The target is a cupin domain-containing protein from Sporomusa.

Target sequence: MSKCVKLDSLNWEQVRSGVCRKVVHGEGGTISLNKLAAGHEPKPHQHAHEQIAIILKGRTKFTVGNTVYELQENDIVVIPPNVVHFAEVIGDEDCYNLDVFVPRRGDYVETALGSEK

Starting nanobody, numbered sequentially along its chain: QVQLQESGGGLVQAGGSLRLSCAASGSISIIYATDWDRQAPGKQRELVATIFISGYTRYADSVKGRFTISRDNAKNTVYLQMNSLKPEDTAVYYCNAWILSRSRELRRYWGQGTQVTVSS

The two are predicted to dock like this:
């Protein structure tokens, strides 16, 4: 069954201080749009899902395992399963990145539609 | 087992300097980030400085220009050089770090703390 989701119609869900996201599930994967405030505290983490991240706005130092990448708008990083990763926002501008997880991240709750704008 | 051990605290006169050390030991694969926090009696713990695996550093506004965080990767040790010390810097200083162990467990580890006392 097809579905259409307009990200602007979804509420931001706060994950932690300075980090918000919007989650959309397909059958085989998950998309998460993340908003990372300048100055947020990075949290290293890992998971069994492959993650493909694209920077939509802003600049980051993106650590994958023991490699650090400097990423900006339209840059993509592929994060293998079970590899520790995290992003540091560079400068004063918030960073927006979109993650694709394969397979579907069933531990994420799909984001509800917003009641405003 | 992973352990963090602080050292280098003590009593110092205002205007003086101290260098704190945070040595990590045990079954360590990768250290991703190390923080120095501090807590004065009756106060909330506050972040003082961070160094990331990338080499990027951040400081609390209250210590910028006076404190410098650095690391020696060969020794798995992070330092906090504290210059121009003030009585308000008096606190227990804690290091903590995000560490991937050799068993692939990713955790935040904390040291026991080291006392810094700055007399006027």
């Amino acid at each position: 069954m097809s579905k259409c989701v307009k990200l602007d119609s979804l509420n931001w869900e706060q994950v932690r201080s300075g980090v918000c996201r919007k989650v959309v599930h397909g059958e085989g994967g998950t998309i998460s749009l993340n908003k990372l405030a300048a100055g947020h505290e990075p949290k290293p983490h890992q998971h069994a899902h492959e993650q493909i991240a694209i920077i939509l706005k802003g600049r980051t130092k993106f650590t994958v395992g023991n490699t650090v990448y400097e990423l900006q708008e339209n840059d993509i990083v592929v994060i293998p399963p079970n590899v520790v990763h995290f992003a540091e926002v560079i400068g004063d501008e918030d960073c927006y990145n979109l993650d694709v997880f394969v397979p579907r991240r069933g531990d994420y709750v799909e984001t509800a539609l917003g009641s405003e704008k | 087992q992973v352990q963090l051990q602080e050292s280098g605290g003590g009593l110092v006169q205002a205007g003086g300097s101290l260098r704190l050390s945070c040595a990590a030991s045990g079954s360590i694969s990768i250290i991703y980030a190390t923080d120095w926090d501090r807590q004065a009696p009756g106060k909330q713990r506050e972040l003082v400085a961070t160094i990331f695996i990338s080499g990027y550093t951040r400081y609390a506004d209250s210590v910028k220009g006076r404190f410098t965080i650095s690391r020696d990767n060969a020794k798995n040790t992070v330092y906090l050089q504290m210059n121009s010390l003030k009585p308000e810097d008096t606190a227990v200083y804690y290091c903590n770090a995000w560490i991937l162990s050799r068993s692939r467990e990713l955790r935040r580890y904390w040291g026991q703390g080291t006392q810094v006392t700055v007399s006027s």

None of these binders has been made or tested; all structures and binding effects are predictions.

## Mutant 1

Problem: Do Arg58→Ser and Leu100→Trp leave the binder's predicted binding better or worse than at the start?

Solution: Far worse, so the starting design remains the parent. Its CDR2 Arg58 hydrogen-bonds to the backbone of target Gly39, His40 and Val89, and its CDR3 Leu100 rests against target Val84. The mutant cannot be placed reliably. Serine may be too short, or tryptophan too bulky.

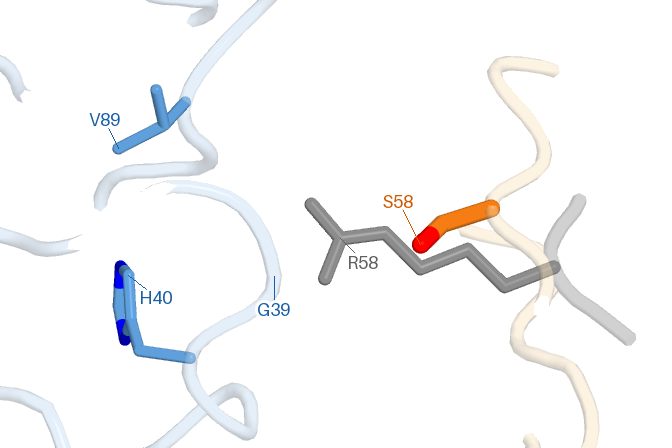
Arg58→Ser near target Gly39, His40 and Val89, with the old side chain gray, the new orange and the target blue. Throughout, dashed lines are the polar contacts of just the one model drawn; the text counts only contacts that most of the models share.

## Mutant 2

Problem: Do Ile30→Tyr and Leu100→Ile leave predicted affinity intact?

Solution: No, it drops, and the parent stays. In CDR1, Tyr30 packs against and hydrogen-bonds to target Asn66, which isoleucine only grazed. Ile100, however, merely brushes target Val84, so losing leucine's fit may outweigh that gain.

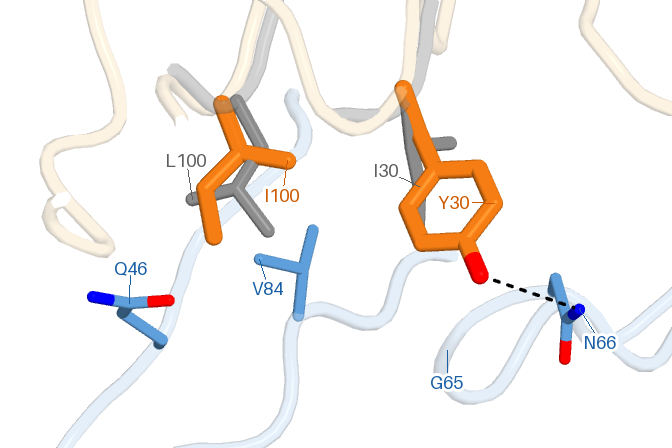
Ile30→Tyr and Leu100→Ile with target Gln46, Gly65, Asn66 and Val84.

## Mutant 3

Problem: Do Leu106→Ile and Arg108→Trp, both in CDR3, favour predicted binding or disfavour it?

Solution: They strongly disfavour it and are discarded. The parent's Leu106 nestles against target Pro44, His45 and Val84, while Arg108 forms a salt bridge with target Glu41. No dependable complex emerges for the mutant. Altered branching, lost charge or added bulk could be responsible.

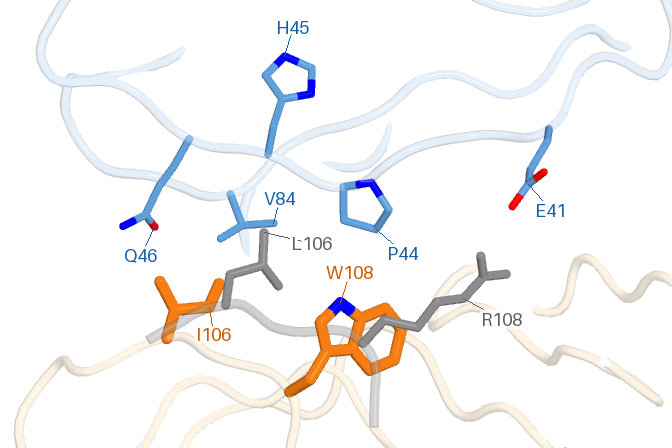
Leu106→Ile and Arg108→Trp with target Glu41, Pro44, His45, Gln46 and Val84.

## Mutant 4

Problem: If I introduce Phe52→Arg and Arg108→Tyr, does predicted binding go down?

Solution: No, it goes up, and this becomes the parent. In CDR2, Arg52 keeps phenylalanine's packing against target Pro42 and Glu88 and adds salt bridges to Glu41 and Glu88, which plausibly repay Tyr108's loss of steady contact. Binder Arg58 trades its Gly39 packing and His40 hydrogen bond for a bridge to Glu41, and binder Ile30 settles against target Asn66.

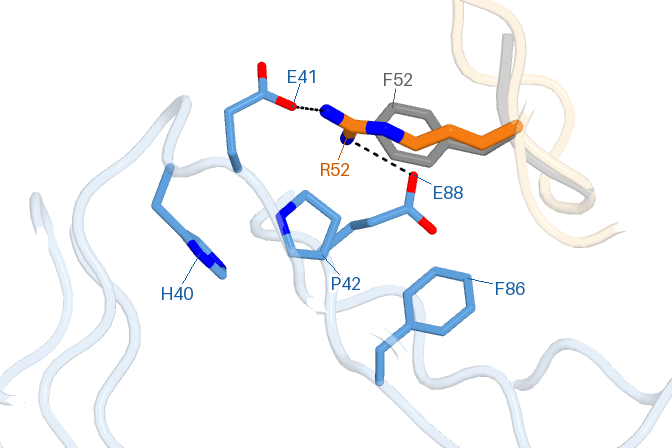
Phe52→Arg with target His40, Glu41, Pro42, Phe86 and Glu88.

## Mutant 5

Problem: Tell me whether Tyr56→Thr in CDR2 makes predicted binding better or worse than the parent's.

Solution: Neither; it looks about equal, and the parent stays. Tyrosine hardly reaches target Glu88, whereas threonine hydrogen-bonds to both Glu88 and Lys61. Those bonds may only replace ones to water.

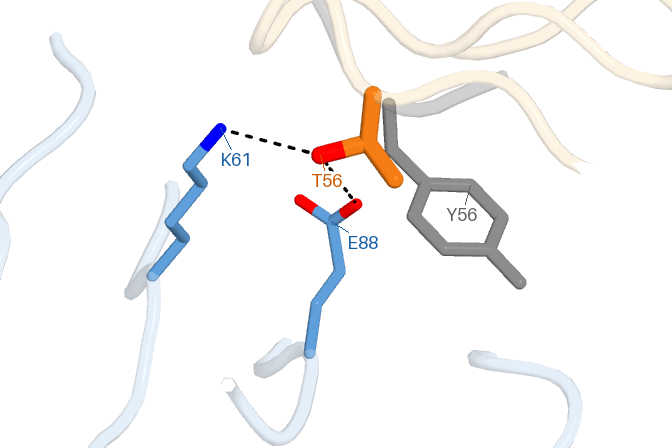
Tyr56→Thr with target Lys61 and Glu88.

## Mutant 6

Problem: Does predicted affinity survive Ile30→Glu and Tyr32→Arg in CDR1?

Solution: No, it falls sharply, and neither change is kept. The parent's Ile30 touches target Asn66, while Tyr32 lies across target Thr63, Gly65, Val84 and Phe86 and hydrogen-bonds to the Gly65 backbone. The mutant's placement is uncertain, but charged side chains probably suit this uncharged patch poorly.

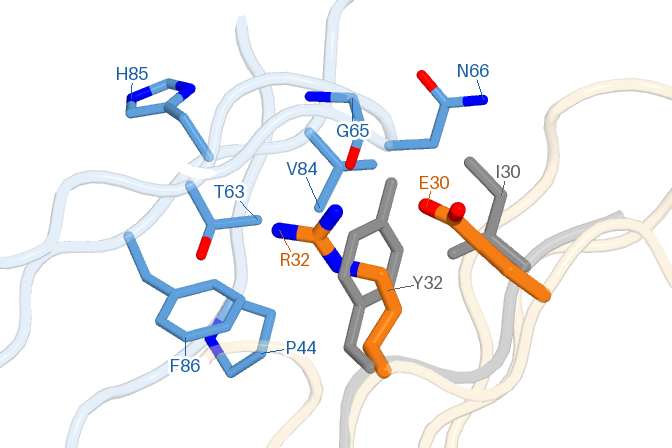
Ile30→Glu and Tyr32→Arg overlaid on the parent's pose, near target Thr63, Gly65, Asn66, Val84 and Phe86.

## Mutant 7

Problem: Is Trp98→Phe in CDR3 predicted to favour binding or disfavour it?

Solution: It disfavours it heavily, so tryptophan stays. Trp98 covers target Lys43 and Pro44, but the smaller ring reaches only Pro44. Binder Leu106 also loses Pro44, and binder Arg104 its backbone hydrogen bond to target Gln46, although binder Ile53 gains target Asn66. The larger ring appears to support the whole loop's fit.

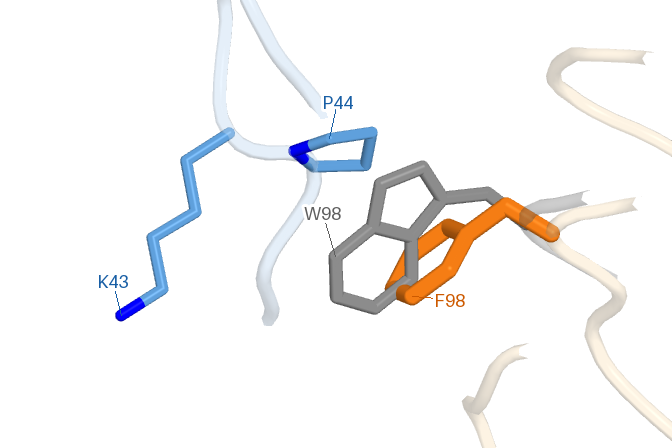
Trp98→Phe with target Lys43 and Pro44.

## Mutant 8

Problem: If I introduce Arg52→Val and Ile53→Phe in CDR2, does predicted binding drop?

Solution: No, it holds steady, and the parent is retained. Val52 gives up both salt bridges but packs against target Pro42, Phe86 and Glu88. Phe53 extends isoleucine's contact with target Thr63 to Asn66 and Val68, and binder Tyr32 picks up target Pro44. Extra packing may offset the lost charge pairs.

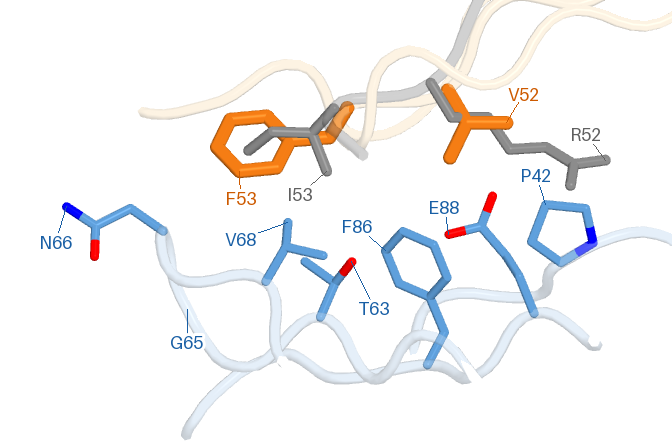
Arg52→Val and Ile53→Phe with target Pro42, Thr63, Asn66, Val68, Phe86 and Glu88.

## Mutant 9

Problem: Do Arg58→Glu and Leu106→Ala leave predicted binding better or worse than the parent's?

Solution: Much worse; both are dropped. The model finds no trustworthy arrangement. Glu58 could repel target Glu41, arginine's former partner, and alanine is probably too small to cover target Pro44, His45 and Val84 as leucine does.

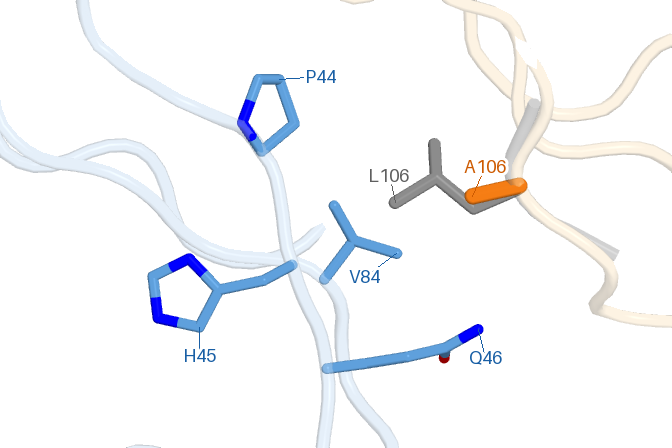
Leu106→Ala overlaid on the parent's pose, with target Pro44, His45, Gln46 and Val84.

## Mutant 10

Problem: Does Arg52→Asn leave predicted affinity intact?

Solution: No, it drops steeply, so arginine stays. Asn52 hydrogen-bonds to target Glu88 and touches Phe86, but loses Pro42 and both salt bridges. Binder Arg58 also loses its bridge to Glu41, while binder Tyr32 gains target Pro44. A short polar group seems to supply neither arginine's charge nor valine's nonpolar packing.

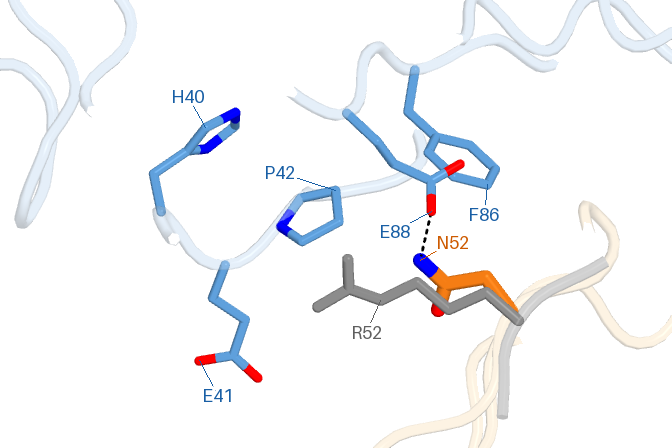
Arg52→Asn with target His40, Glu41, Pro42, Phe86 and Glu88.

## Mutant 11

Problem: Does Arg52→Lys favour or disfavour predicted binding?

Solution: It disfavours it, though less than asparagine does, and the parent stays. Lysine retains the packing and the bridge to target Glu41, but not the bridge to Glu88. Arginine's broad charged tip seems better at spanning both glutamates.

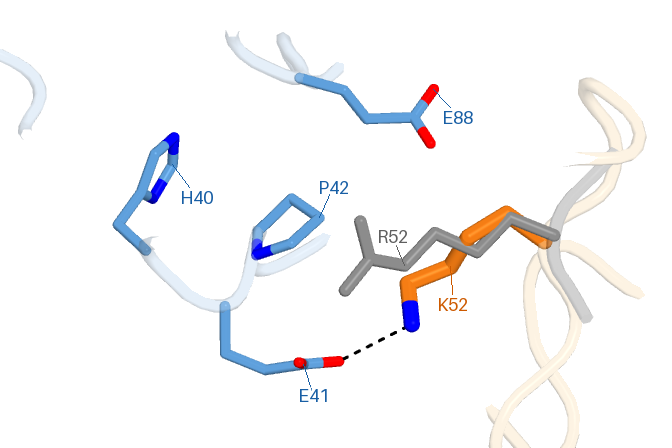
Arg52→Lys with target His40, Glu41, Pro42 and Glu88.

## Mutant 12

Problem: If I introduce Ser54→Glu and Tyr56→Arg in CDR2, does predicted binding go down?

Solution: Yes, a long way, and neither is kept. Glu54 still touches target Val68 but loses serine's hydrogen bond to Glu88. Arg56 bridges to Glu88, yet sits against the like-charged target Lys61. Binder Ile30 and Tyr32 lose their holds on target Asn66 and Gly65 respectively, suggesting that the disturbance spreads to CDR1.

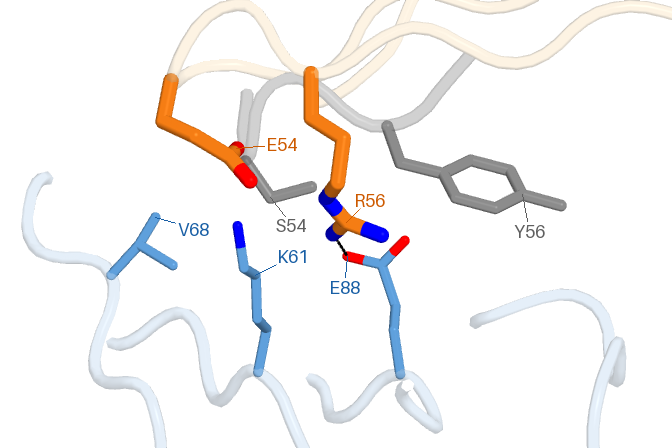
Ser54→Glu and Tyr56→Arg with target Lys61, Val68 and Glu88.

## Mutant 13

Problem: Tell me whether Ala33→Ile in CDR1 leaves predicted binding better or worse.

Solution: Better, making this the new parent. Alanine has no lasting contact, whereas isoleucine reaches target Pro42, Pro44 and Phe86. It probably fills a vacant hydrophobic space between their rings.

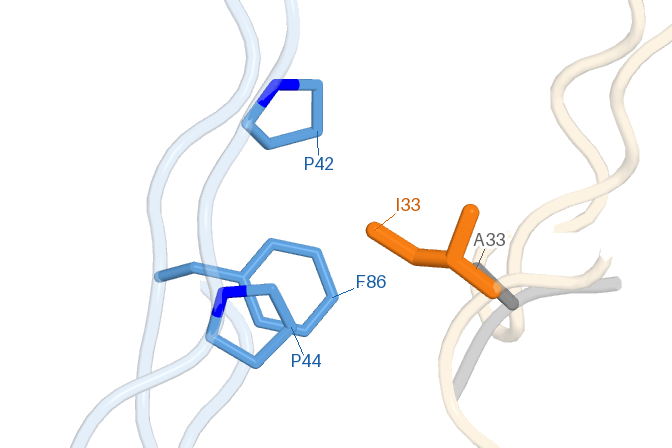
Ala33→Ile with target Pro42, Pro44 and Phe86.

## Mutant 14

Problem: Is predicted affinity intact after Ser54→Asn?

Solution: No, it declines, so serine stays. Asparagine keeps contact with target Val68 but, like glutamate, loses the Glu88 hydrogen bond. Binder Ile30 loses target Asn66, Tyr32 its bond to target Gly65, and Arg52 its bridge to target Glu41. The site seems to prefer a small hydroxyl side chain.

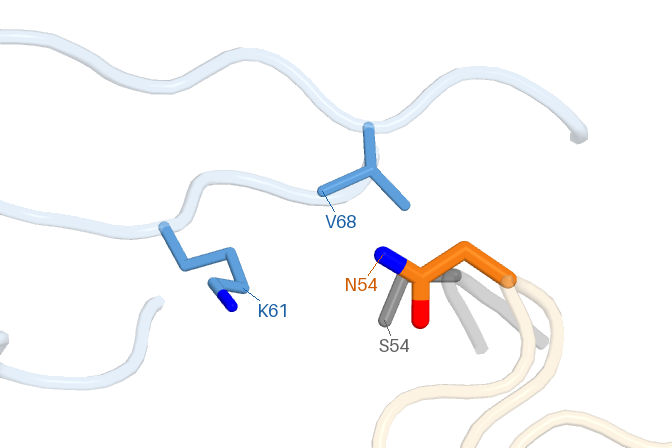
Ser54→Asn with target Lys61 and Val68, the old binder overlaid on the new pose.

## Mutant 15

Problem: Do Ile53→Phe and Tyr56→Thr together favour predicted binding or disfavour it?

Solution: They favour it, and both enter the parent. Phe53 packs against target Thr63, Asn66 and Val68, which isoleucine only skims in the outgoing parent. Thr56 replaces a glancing contact with target Glu88 with a hydrogen bond to Lys61. Threonine alone made little difference earlier, hinting that the ring matters more, but that parent lacked Ile33, so the credit is uncertain.

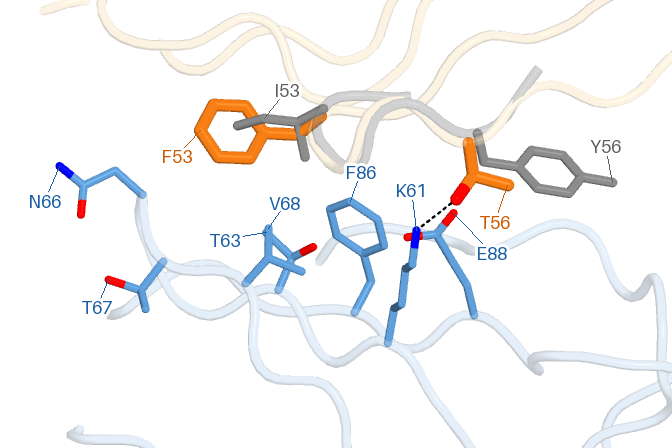
Ile53→Phe and Tyr56→Thr with target Lys61, Thr63, Asn66, Val68 and Glu88.

## Mutant 16

Problem: If I introduce Arg104→Gln in CDR3, does predicted binding fall?

Solution: No, it stays about level, and the parent is kept. Arg104 hydrogen-bonds through its backbone to target Gln46 and also bonds to the backbone of target Asn82; glutamine only brushes Gln46. The contacts do not explain why losing these bonds costs so little.

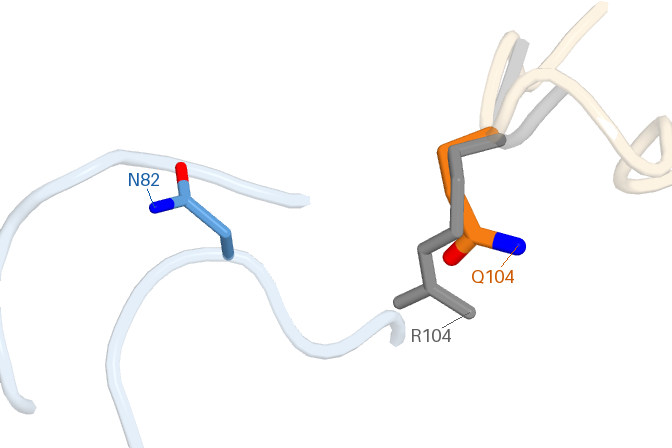
Arg104→Gln near target Asn82.

## What this target wants

Mutant 15 is the best design, predicted to bind far better than the start. It carries Ala33→Ile, Phe52→Arg, Ile53→Phe, Tyr56→Thr and Arg108→Tyr.

Final sequence: QVQLQESGGGLVQAGGSLRLSCAASGSISIIYITDWDRQAPGKQRELVATIRFSGTTRYADSVKGRFTISRDNAKNTVYLQMNSLKPEDTAVYYCNAWILSRSRELRYYWGQGTQVTVSS

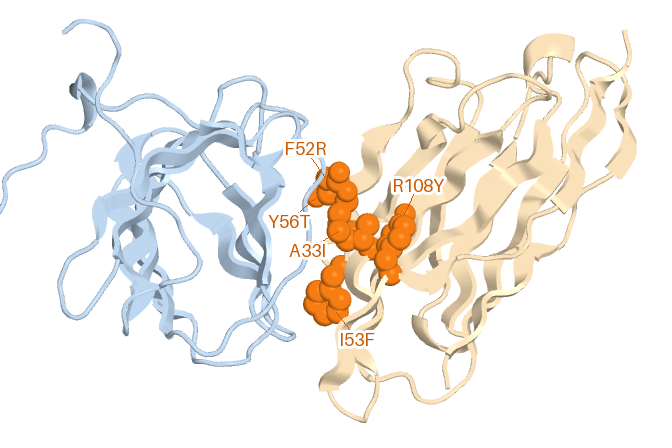
The final complex, with the target pale blue, the binder pale orange and side chains that differ from the start as orange spheres.

The predictions favour hydrophobic cover over the target's Pro42, Pro44, Val84 and Phe86, shared among binder Tyr32, Ile33, Trp98, Leu100 and Leu106. Support is clearest for isoleucine at 33 and tryptophan at 98, since the others change only in pairs. An aromatic ring at binder position 53 appears to suit target Thr63, Asn66 and Val68.

Around target Glu41, Lys61 and Glu88, they favour binder Arg52 spanning the two glutamates, with small hydroxyl side chains at 54 and, less certainly, 56. Binder position 104 tolerates glutamine, and the salt bridge from 108 appears dispensable alongside Arg52.

The predictions argue against a smaller ring at 98, lysine or asparagine at 52, and larger side chains at 54. More tentatively, avoid charges on the patch under Tyr32, like charges beside target Glu41 or Lys61, and reshaping either CDR3 leucine.